# Designing a minibinder for an Actinomycetes TIGR03086 family protein

The binder covers a mixed surface on its target, a TIGR03086 family protein from Actinomycetes. Helices and strands form a hydrophobic patch, bordered by exposed backbone and a cluster of charged side chains.

Target sequence: MRSALAGAVELLDRSLAYTRTALAAVTPDRLDAPTPCADWDLDALLEHMDDALDAFTEAATGSVALVPTTGAPRLASIRDKACALLGWWCEHPPSSVAVGGAALPADLLVGAAALEISVHGWDVHRALGHDEPLPEELARVLLPLARLLVGAEDRPCRFAPPVTPAPSATASEQLLGFLGRS

Starting binder, 64 residues with three helices: NRIRRYYERVKGRLEKAKAEGDEEEVEMIVKVAAVNYFQYSQYAEDDDDREVLEKMRKMIQENQ

Computed backbone of the complex, before any changes:
């Protein structure tokens, strides 16, 4: 029997597969490229992605971990952390995790990770000058999750105002427009 | 304080849902707020941010 958490873990796996292709295209000479995230060039976006994986891992494991600050190149660090996070959720995952004593439903937390990873994978593609939409099936599943997690309360702090999609917009375009991207 | 604005808006929505007796809405607001509490905690820069996050954590815990 497939649970909501198992569905979210599958979503995380698909998000990582999409974003892995974007990361594989990064070269050192592109690190100064602007991204759709107004405050970040590509180097800063990658640093955020690396740090975000640490945060999701700490939430999942329930402990404060020392984060290595040296040794691994950033792209390898992101790849290794993403693989470990997915592996952890694939084993005997709890239905809820605690952060600071507050209970977080695991399916929504894993879904938030999938959304974060997919959308930033798209940001990486755009910083590289690529037009690589999110796969339609992935975007279609992510869209209702984004609508649940992101409200007017989050704007403009975390997300720019939504962009109205064209009547014929793809699921990728609908999702990105909802998150203030175009 | 950007985190404080989020907290105040969620608090208002939660109190309204409770006053209306909308138990399903209360549950959903709390679940989403818990995930967003986690995400906002990554942006804490100073003691004011941490103070608001503590208020948010308590609000979530009290309604779980």
């Amino acid at each position: 029997m497939r649970s909501a958490l198992a569905g979210a873990v599958e979503l995380l796996d698909r998000s990582l597969a999409y974003t892995r292709t974007a990361l594989a295209a990064v070269t050192p000479d592109r690190l100064d490229a602007p991204t759709p995230c107004a405050d970040w060039d590509l180097d800063a976006l990658l640093e955020h992605m690396d740090d975000a994986l640490d945060a999701f891992t700490e939430a999942a494991t329930g402990s404060v971990a020392l984060v290595p600050t040296t040794g691994a190149p950033r792209l390898a660090s992101i790849r290794d952390k993403a693989c470990a996070l997915l592996g952890w959720w694939c084993e005997h995952p709890p239905s809820s995790v605690a952060v600071g004593g507050a209970a977080l439903p695991a399916d929504l937390l894993v879904g938030a990770a999938a959304l974060e990873i997919s959308v930033h994978g798209w940001d990486v593609h755009r910083a590289l000058g690529h037009d690589e939409p999110l796969p339609e099936e992935l975007a279609r599943v992510l869209l209702p999750l984004a609508r649940l997690l992101v409200g007017a309360e989050d704007r403009p702090c975390r997300f720019a105002p939504p962009v109205t999609p064209a009547p014929s917009a793809t699921a990728s375009e609908q999702l990105l427009g909802f998150l203030g991207r175009s | 304080n950007r985190i404080r604005r989020y907290y105040e808006r969620v608090k208002g929505r939660l109190e309204k849902a409770k006053a209306e007796g909308d138990e399903e809405e209360v549950e959903m607001i709390v679940k989403v707020a818990a995930v967003n509490y986690f995400q906002y905690s990554q942006y804490a820069e100073d003691d004011d941010d941490r103070e608001v996050l503590e208020k948010m954590r308590k609000m979530i815990q009290e309604n779980q």

The binder's second helix lies across the patch, which includes target Phe56, Val99, Leu104 and Leu148, and reaches target Asp154 and Arg158. Its first helix meets target Glu153, while its third helix and tail follow the target backbone from Gly100 to Ala103.

All structures and binding effects here are computed, not measured. Each variant is made from, and compared with, the best design so far, called the parent.

## Variant 1

What happens when V32D, Q39L and Q61N are combined? Binder Val32 rests on target Leu148, Gln39 hydrogen-bonds to target Arg158, and Gln61 grazes target Gly101.

The modelled interaction gets much weaker, and no reliable binding arrangement emerges. Placing a charge against leucine is a plausible cause, though the replacements are not tested separately.

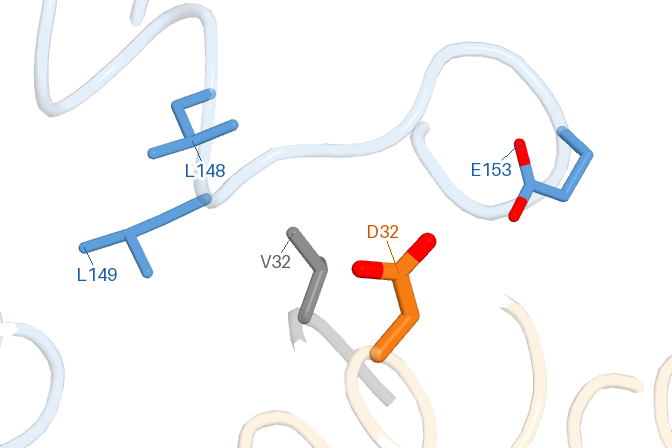
V32D beside target Leu148, Leu149 and Glu153, with the old side chain gray, the new one orange and target residues blue. In every panel, a dashed line is a polar contact in that particular model; the discussion ignores those that don't recur across predictions.

## Variant 2

How do R9K, Y37F and Y40T fare together? Binder Arg9 touches target Glu153, Tyr37 touches target Val99, and Tyr40 hydrogen-bonds to target Asp154 while leaning on Arg158.

This is a far poorer predicted binder, with no dependable placement on the target. Threonine may be too short to replace Tyr40, but the other replacements could also contribute.

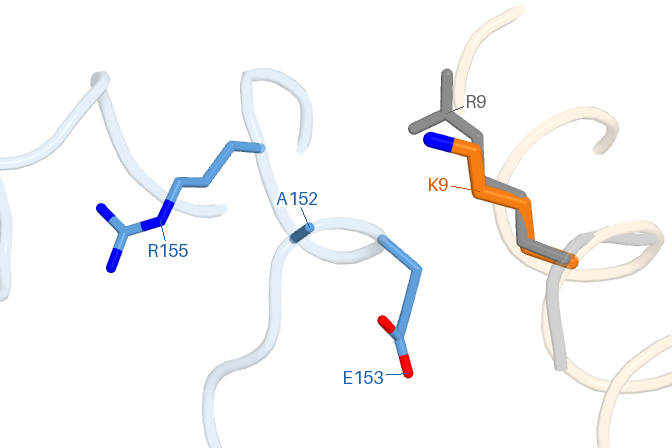
R9K near target Ala152, Glu153 and Arg155.

## Variant 3

What does A34H do? Binder Ala34, in the second helix, sits against target Leu104.

The modelled interaction gets stronger, and this variant becomes the parent. His34 keeps that contact, reaches target Val99 and Ala102, and hydrogen-bonds to the Val99 backbone. The ring probably fills spare room while satisfying a polar backbone group. Nearby contacts also shift, with binder Gln39 losing its hydrogen bond to target Arg158.

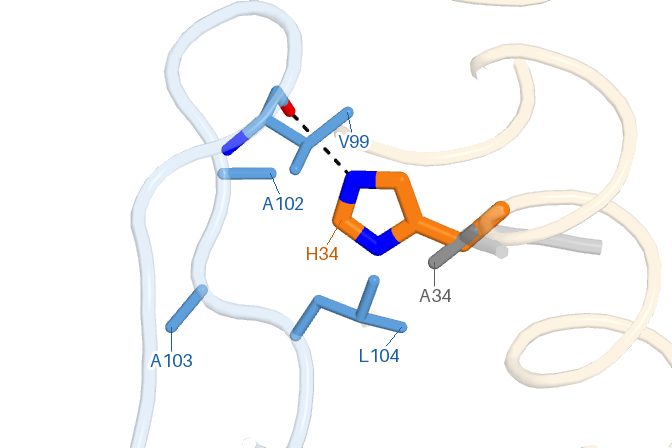
A34H among target Val99, Ala102, Ala103 and Leu104.

## Variant 4

How does the interface respond to V32F? Binder Val32 nestles against target Leu148 and Leu149.

The replacement is predicted to be severely damaging. Phe32 touches both leucines, but binder Met28 loses target Leu148, and Tyr40 loses target Cys157. The larger ring may crowd a site that valine already fills.

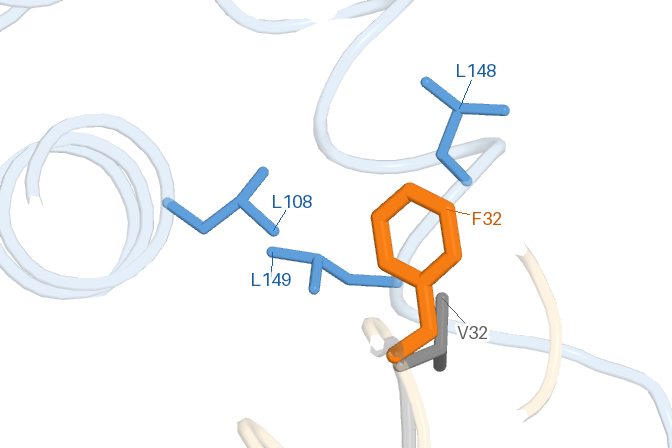
V32F with target Leu108, Leu148 and Leu149.

## Variant 5

What follows from pairing R2F with N36V? Binder Arg2 touches target Cys157, while Asn36 hydrogen-bonds to target Arg158 and the Leu149 backbone.

Predicted binding is far weaker, and the binder's position becomes uncertain. Valine's side chain cannot make asparagine's hydrogen bonds, a likely cost, although R2F may share the blame.

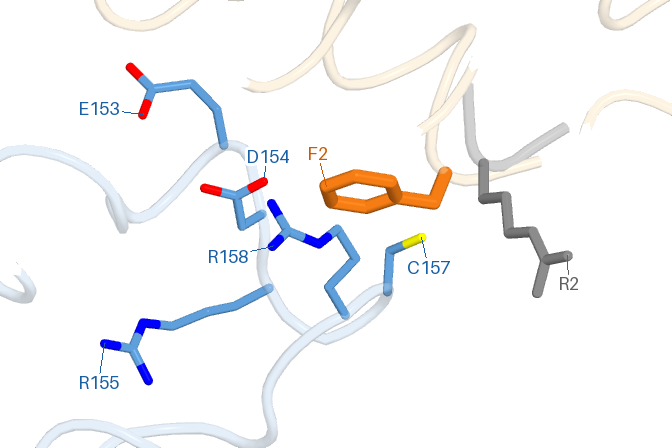
R2F overlaid on the parent's pose, near target Glu153, Cys157 and Arg158.

## Variant 6

What is the effect of Y6I? In the binder's first helix, Tyr6 lies against target Glu153 and Asp154.

The result is a poorer predicted binder. Ile6 touches target Glu153 and Cys157 but not Asp154, and binder Arg9 loses its hydrogen bond to the target Arg155 backbone. Tyrosine's broad ring may seat this helix better.

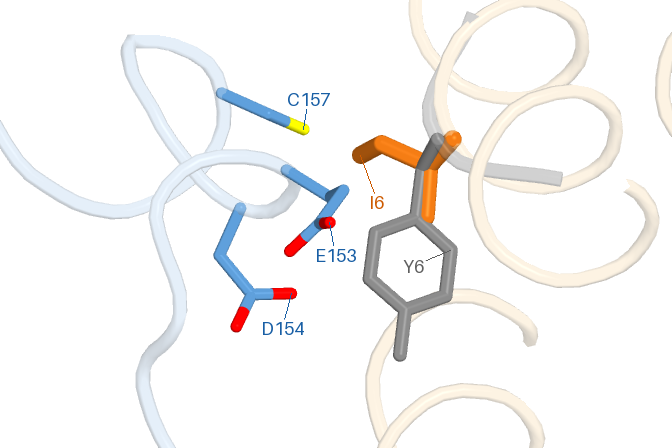
Y6I beside target Glu153, Asp154 and Cys157.

## Variant 7

How do N36W and Q42K affect the design? Binder Asn36 links target Arg158 and the Leu149 backbone, and Gln42 rests on target Ala55.

Together they greatly weaken the modelled interaction. Lys42 still meets the alanine and Trp36 keeps the backbone bond, but it only leans on target Arg158. Binder Tyr40 also loses its bond to target Asp154, suggesting that tryptophan's bulk disturbs this polar network.

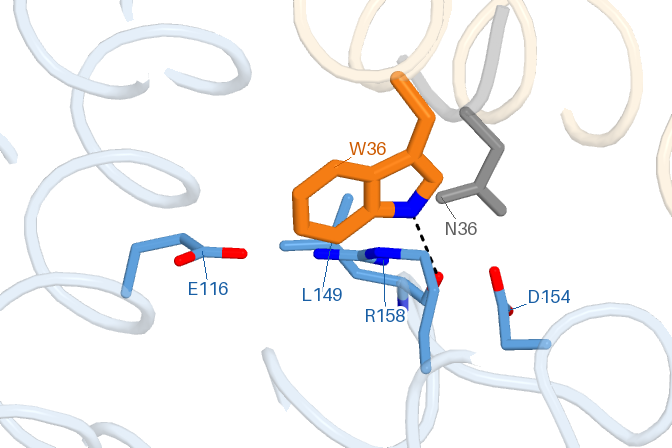
N36W among target Glu116, Leu149, Asp154 and Arg158.

## Variant 8

What do V10P and R13Y do in the first helix? Binder Val10 touches target Glu153, with which binder Arg13 forms a salt bridge.

The pair is predicted to be highly damaging. Neither new residue holds a contact, and binder Arg2 and Tyr6 lose contacts too. Proline probably distorts the helix, while tyrosine removes the complementary charge.

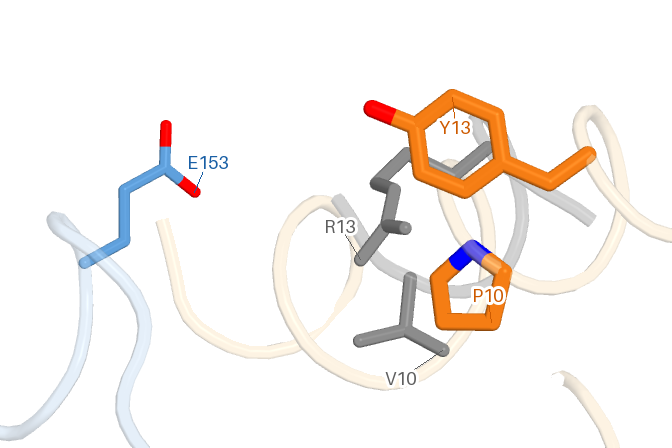
V10P and R13Y with target Glu153.

## Variant 9

What if R2L and R9W replace two binder arginines? Arg2 touches target Cys157; Arg9 lies on target Glu153 and hydrogen-bonds to the backbone of target Ala152 and Arg155.

A much poorer predicted binder results, with no trustworthy docking position. Losing positive charge and hydrogen bonds beside an acidic stretch could explain it.

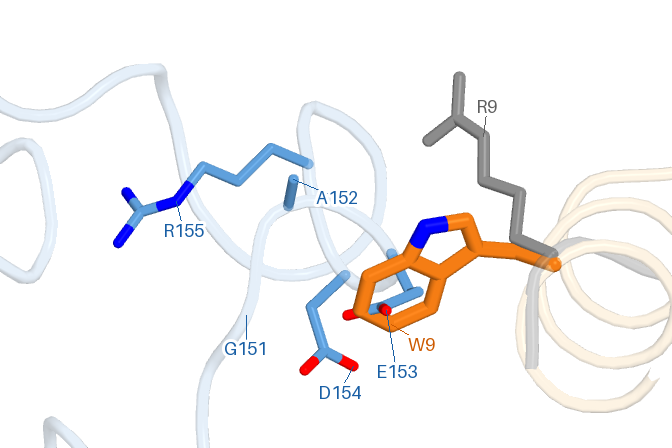
R9W superimposed on the parent's pose, near target Ala152, Glu153 and Arg155.

## Variant 10

How does Y37R compare with the parent? Binder Tyr37 covers target Val99 and Gly100.

The modelled interaction becomes far weaker. Arg37 finds no lasting contact, suggesting that this surface suits a flat aromatic ring better than a flexible, charged chain.

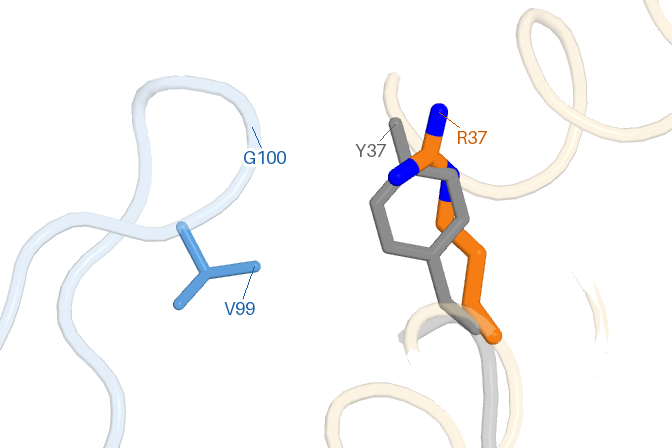
Y37R beside target Val99 and Gly100.

## Variant 11

What comes of F38R? Binder Phe38 sits among target Ala55, Phe56, Ala59, Val99 and Leu109.

This replacement alone is predicted to be very damaging, leaving no well-defined complex. Arginine would bring a charge into a nonpolar pocket, probably at a heavy cost in shedding water.

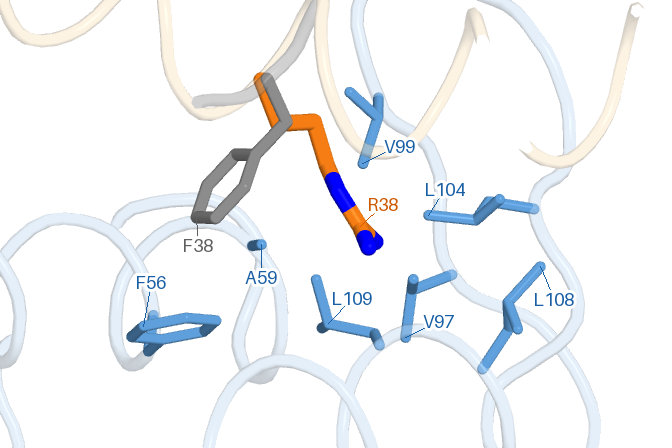
F38R laid onto the parent's pose, among target Phe56, Ala59, Val99 and Leu109.

## Variant 12

Where do N36Q, Y43D and Q64Y lead? Binder Asn36 hydrogen-bonds to target Leu149 and Arg158, Tyr43 touches target His48, and terminal Gln64 bonds to the target Ala103 backbone.

Predicted binding weakens. Tyr64 keeps its backbone bond and adds contact with target Ala102, but Gln36 and Asp43 only skim the target. Glutamine's extra carbon may put its amide out of register, though that effect is not isolated.

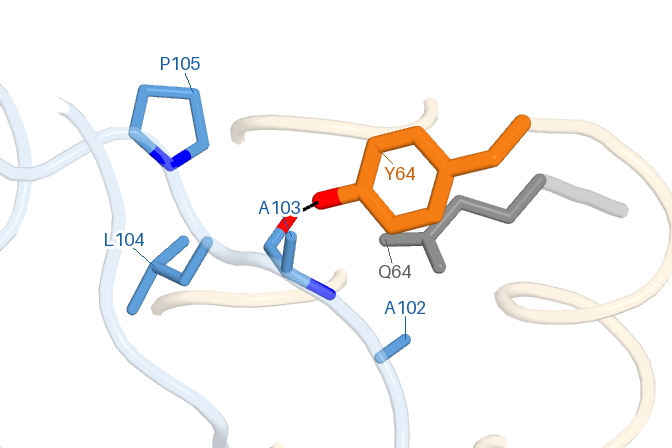
Q64Y near target Ala102, Ala103, Leu104 and Pro105.

## Variant 13

What difference does M28F make? Binder Met28, in the second helix, leans on target Leu148.

It gives a poorer predicted binder. Phe28 still touches that leucine, but binder Val32 no longer does. Flexible methionine may share the surface more easily than a rigid ring.

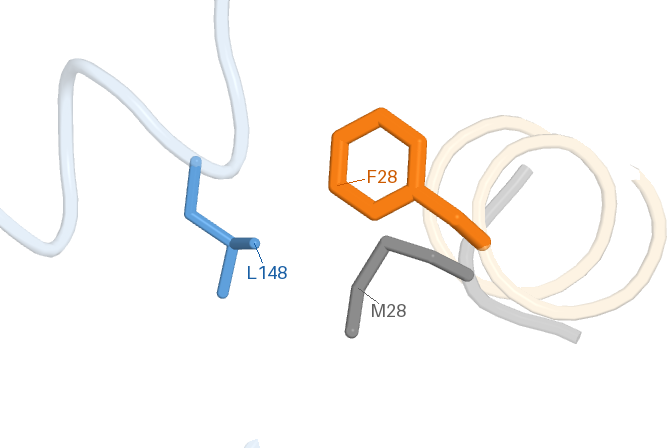
M28F against target Leu148.

## Variant 14

How does the design take R2W, Q39L and Y40F? Binder Arg2 touches target Cys157. Binder Gln39 and Tyr40 both lie against target Arg158 and hydrogen-bond to target Glu116 and Asp154, respectively.

The modelled interaction weakens sharply. Trp2 contacts target Cys157 and Arg158, Leu39 meets target Phe56, and Phe40 stays on target Arg158, but both hydrogen bonds disappear. The missing tyrosine hydroxyl is one plausible cause.

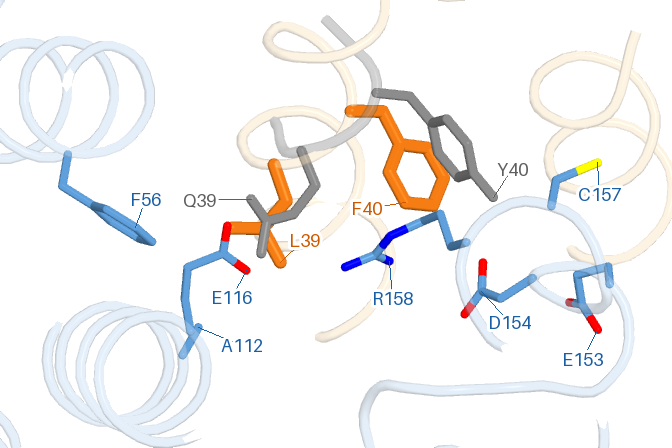
Q39L and Y40F with target Phe56, Glu116, Asp154 and Arg158.

## Variant 15

What results from R5V, K31H and F38D? Binder Arg5 brushes target Pro156, Lys31 touches target Leu108, and Phe38 occupies the pocket around target Phe56.

The combination is predicted to be severely damaging, and the binder cannot be placed reliably. As with F38R, a charge in the hydrophobic pocket is the likeliest explanation.

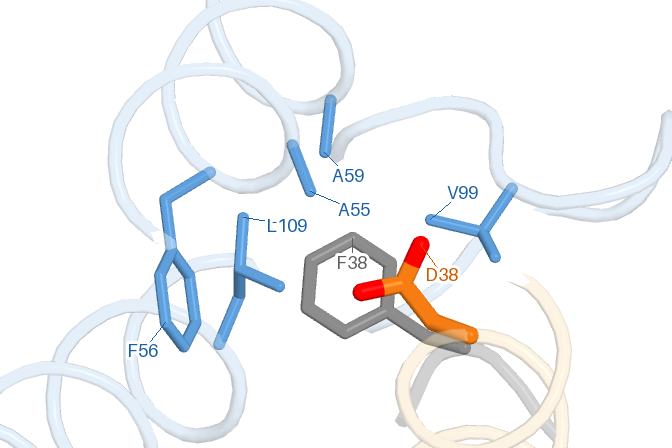
F38D overlaid on the parent's pose, among target Ala55, Phe56, Ala59, Val99 and Leu109.

## Variant 16

What happens with H34W and Y37N? Binder His34 bonds to the target Val99 backbone and touches target Ala102 and Leu104, while Tyr37 covers target Val99 and Gly100.

This variant is a far poorer predicted binder. Trp34 contacts target Leu104, Pro105 and Leu109 without the backbone bond, Asn37 disengages, and binder Phe38 loses target Ala55 and Phe56. Too much bulk at position 34 and too little at 37 may shift the helix.

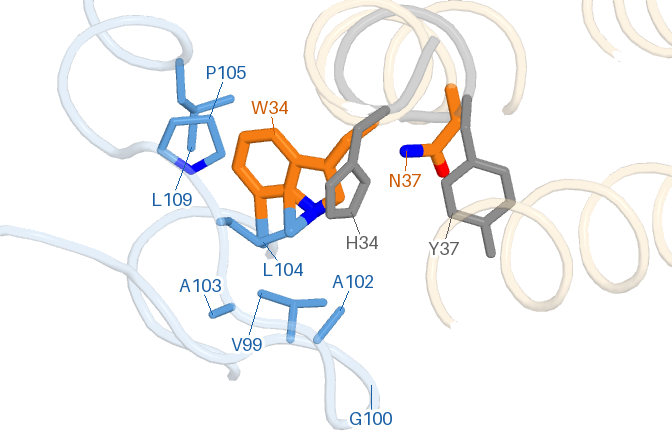
H34W and Y37N near target Val99, Gly100, Leu104, Pro105 and Leu109.

## Variant 17

How do K31N, Y37W and D48E fare? Binder Lys31 touches target Leu108, Tyr37 covers target Val99 and Gly100, and binder Asp48 has no persistent target partner.

The set is predicted to be advantageous and is carried forward. Asn31 touches target Pro105 and Leu108, Trp37 covers the same residues as tyrosine, and Glu48 stays unengaged. Binder Arg57 and Gln61 gain hydrogen bonds to the backbone of target Gly100 and Gly101, although the first helix loses some contacts. The larger ring may help seat the binder against this loop, but no replacement can be credited alone.

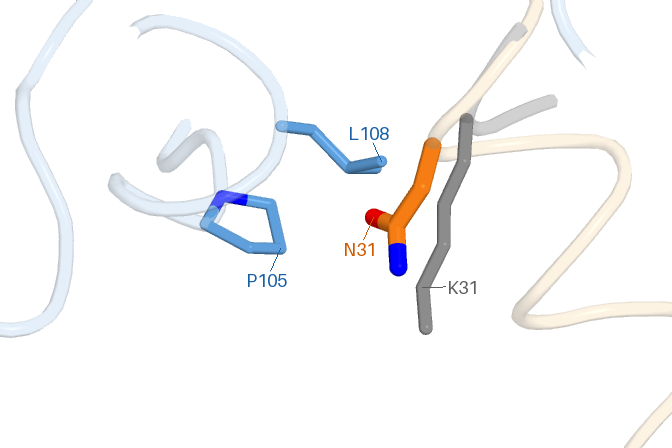
K31N beside target Pro105 and Leu108.

## Variant 18

What does Q39L do alongside Y43E? Binder Gln39 now only grazes target Phe56, Glu116 and Arg158, and Tyr43 brushes target His48 and Arg158.

The modelled interaction gets stronger, and both replacements are kept. Leu39 makes only light contact, while Glu43 forms a salt bridge with target Arg158, the likely source of the gain. Q39L also appears in two much poorer predicted binders, so its companions seem to matter.

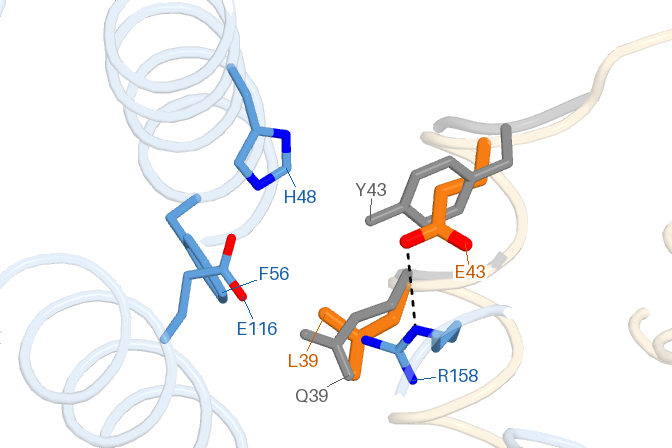
Q39L and Y43E with target His48, Phe56, Glu116 and Arg158.

## What this target wants from a binder

Variant 18 is the best design overall, carrying K31N, A34H, Y37W, Q39L, Y43E and D48E. It is a far better predicted binder than the start, with a confidently modelled interface.

Final sequence: NRIRRYYERVKGRLEKAKAEGDEEEVEMIVNVAHVNWFLYSQEAEDDEDREVLEKMRKMIQENQ

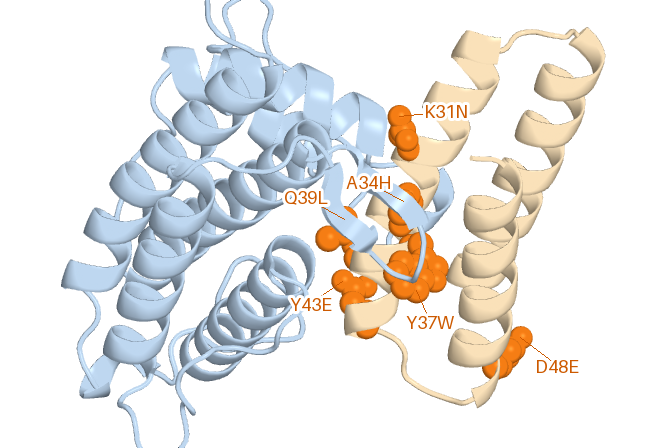
The final complex, with the target pale blue, the binder pale orange and side chains that differ from the start as orange spheres.

The binder's second helix carries most of the interface. The predictions favor Phe38 in the hydrophobic pocket, an aromatic ring at position 37 over target Val99 and Gly100, and histidine at 34 to combine packing with a backbone hydrogen bond. Beside target Leu148, they favor the binder's compact Val32 and flexible Met28.

At the charged border, the favored designs keep binder Asn36 and Tyr40 for hydrogen bonding, place Glu43 opposite target Arg158, and hold Tyr6 and Arg9 against target Glu153. Binder Arg57, Gln61 and Gln64 bond to exposed target backbone. Most of these polar preferences rest on combined replacements or contacts alone, so they are less certain.

The predictions argue against charge at binder position 38, arginine at 37 and bulky rings at 28 or 32. More tentatively, they discourage proline within the first helix and replacements that remove the hydrogen bonds at positions 34, 36 and 40.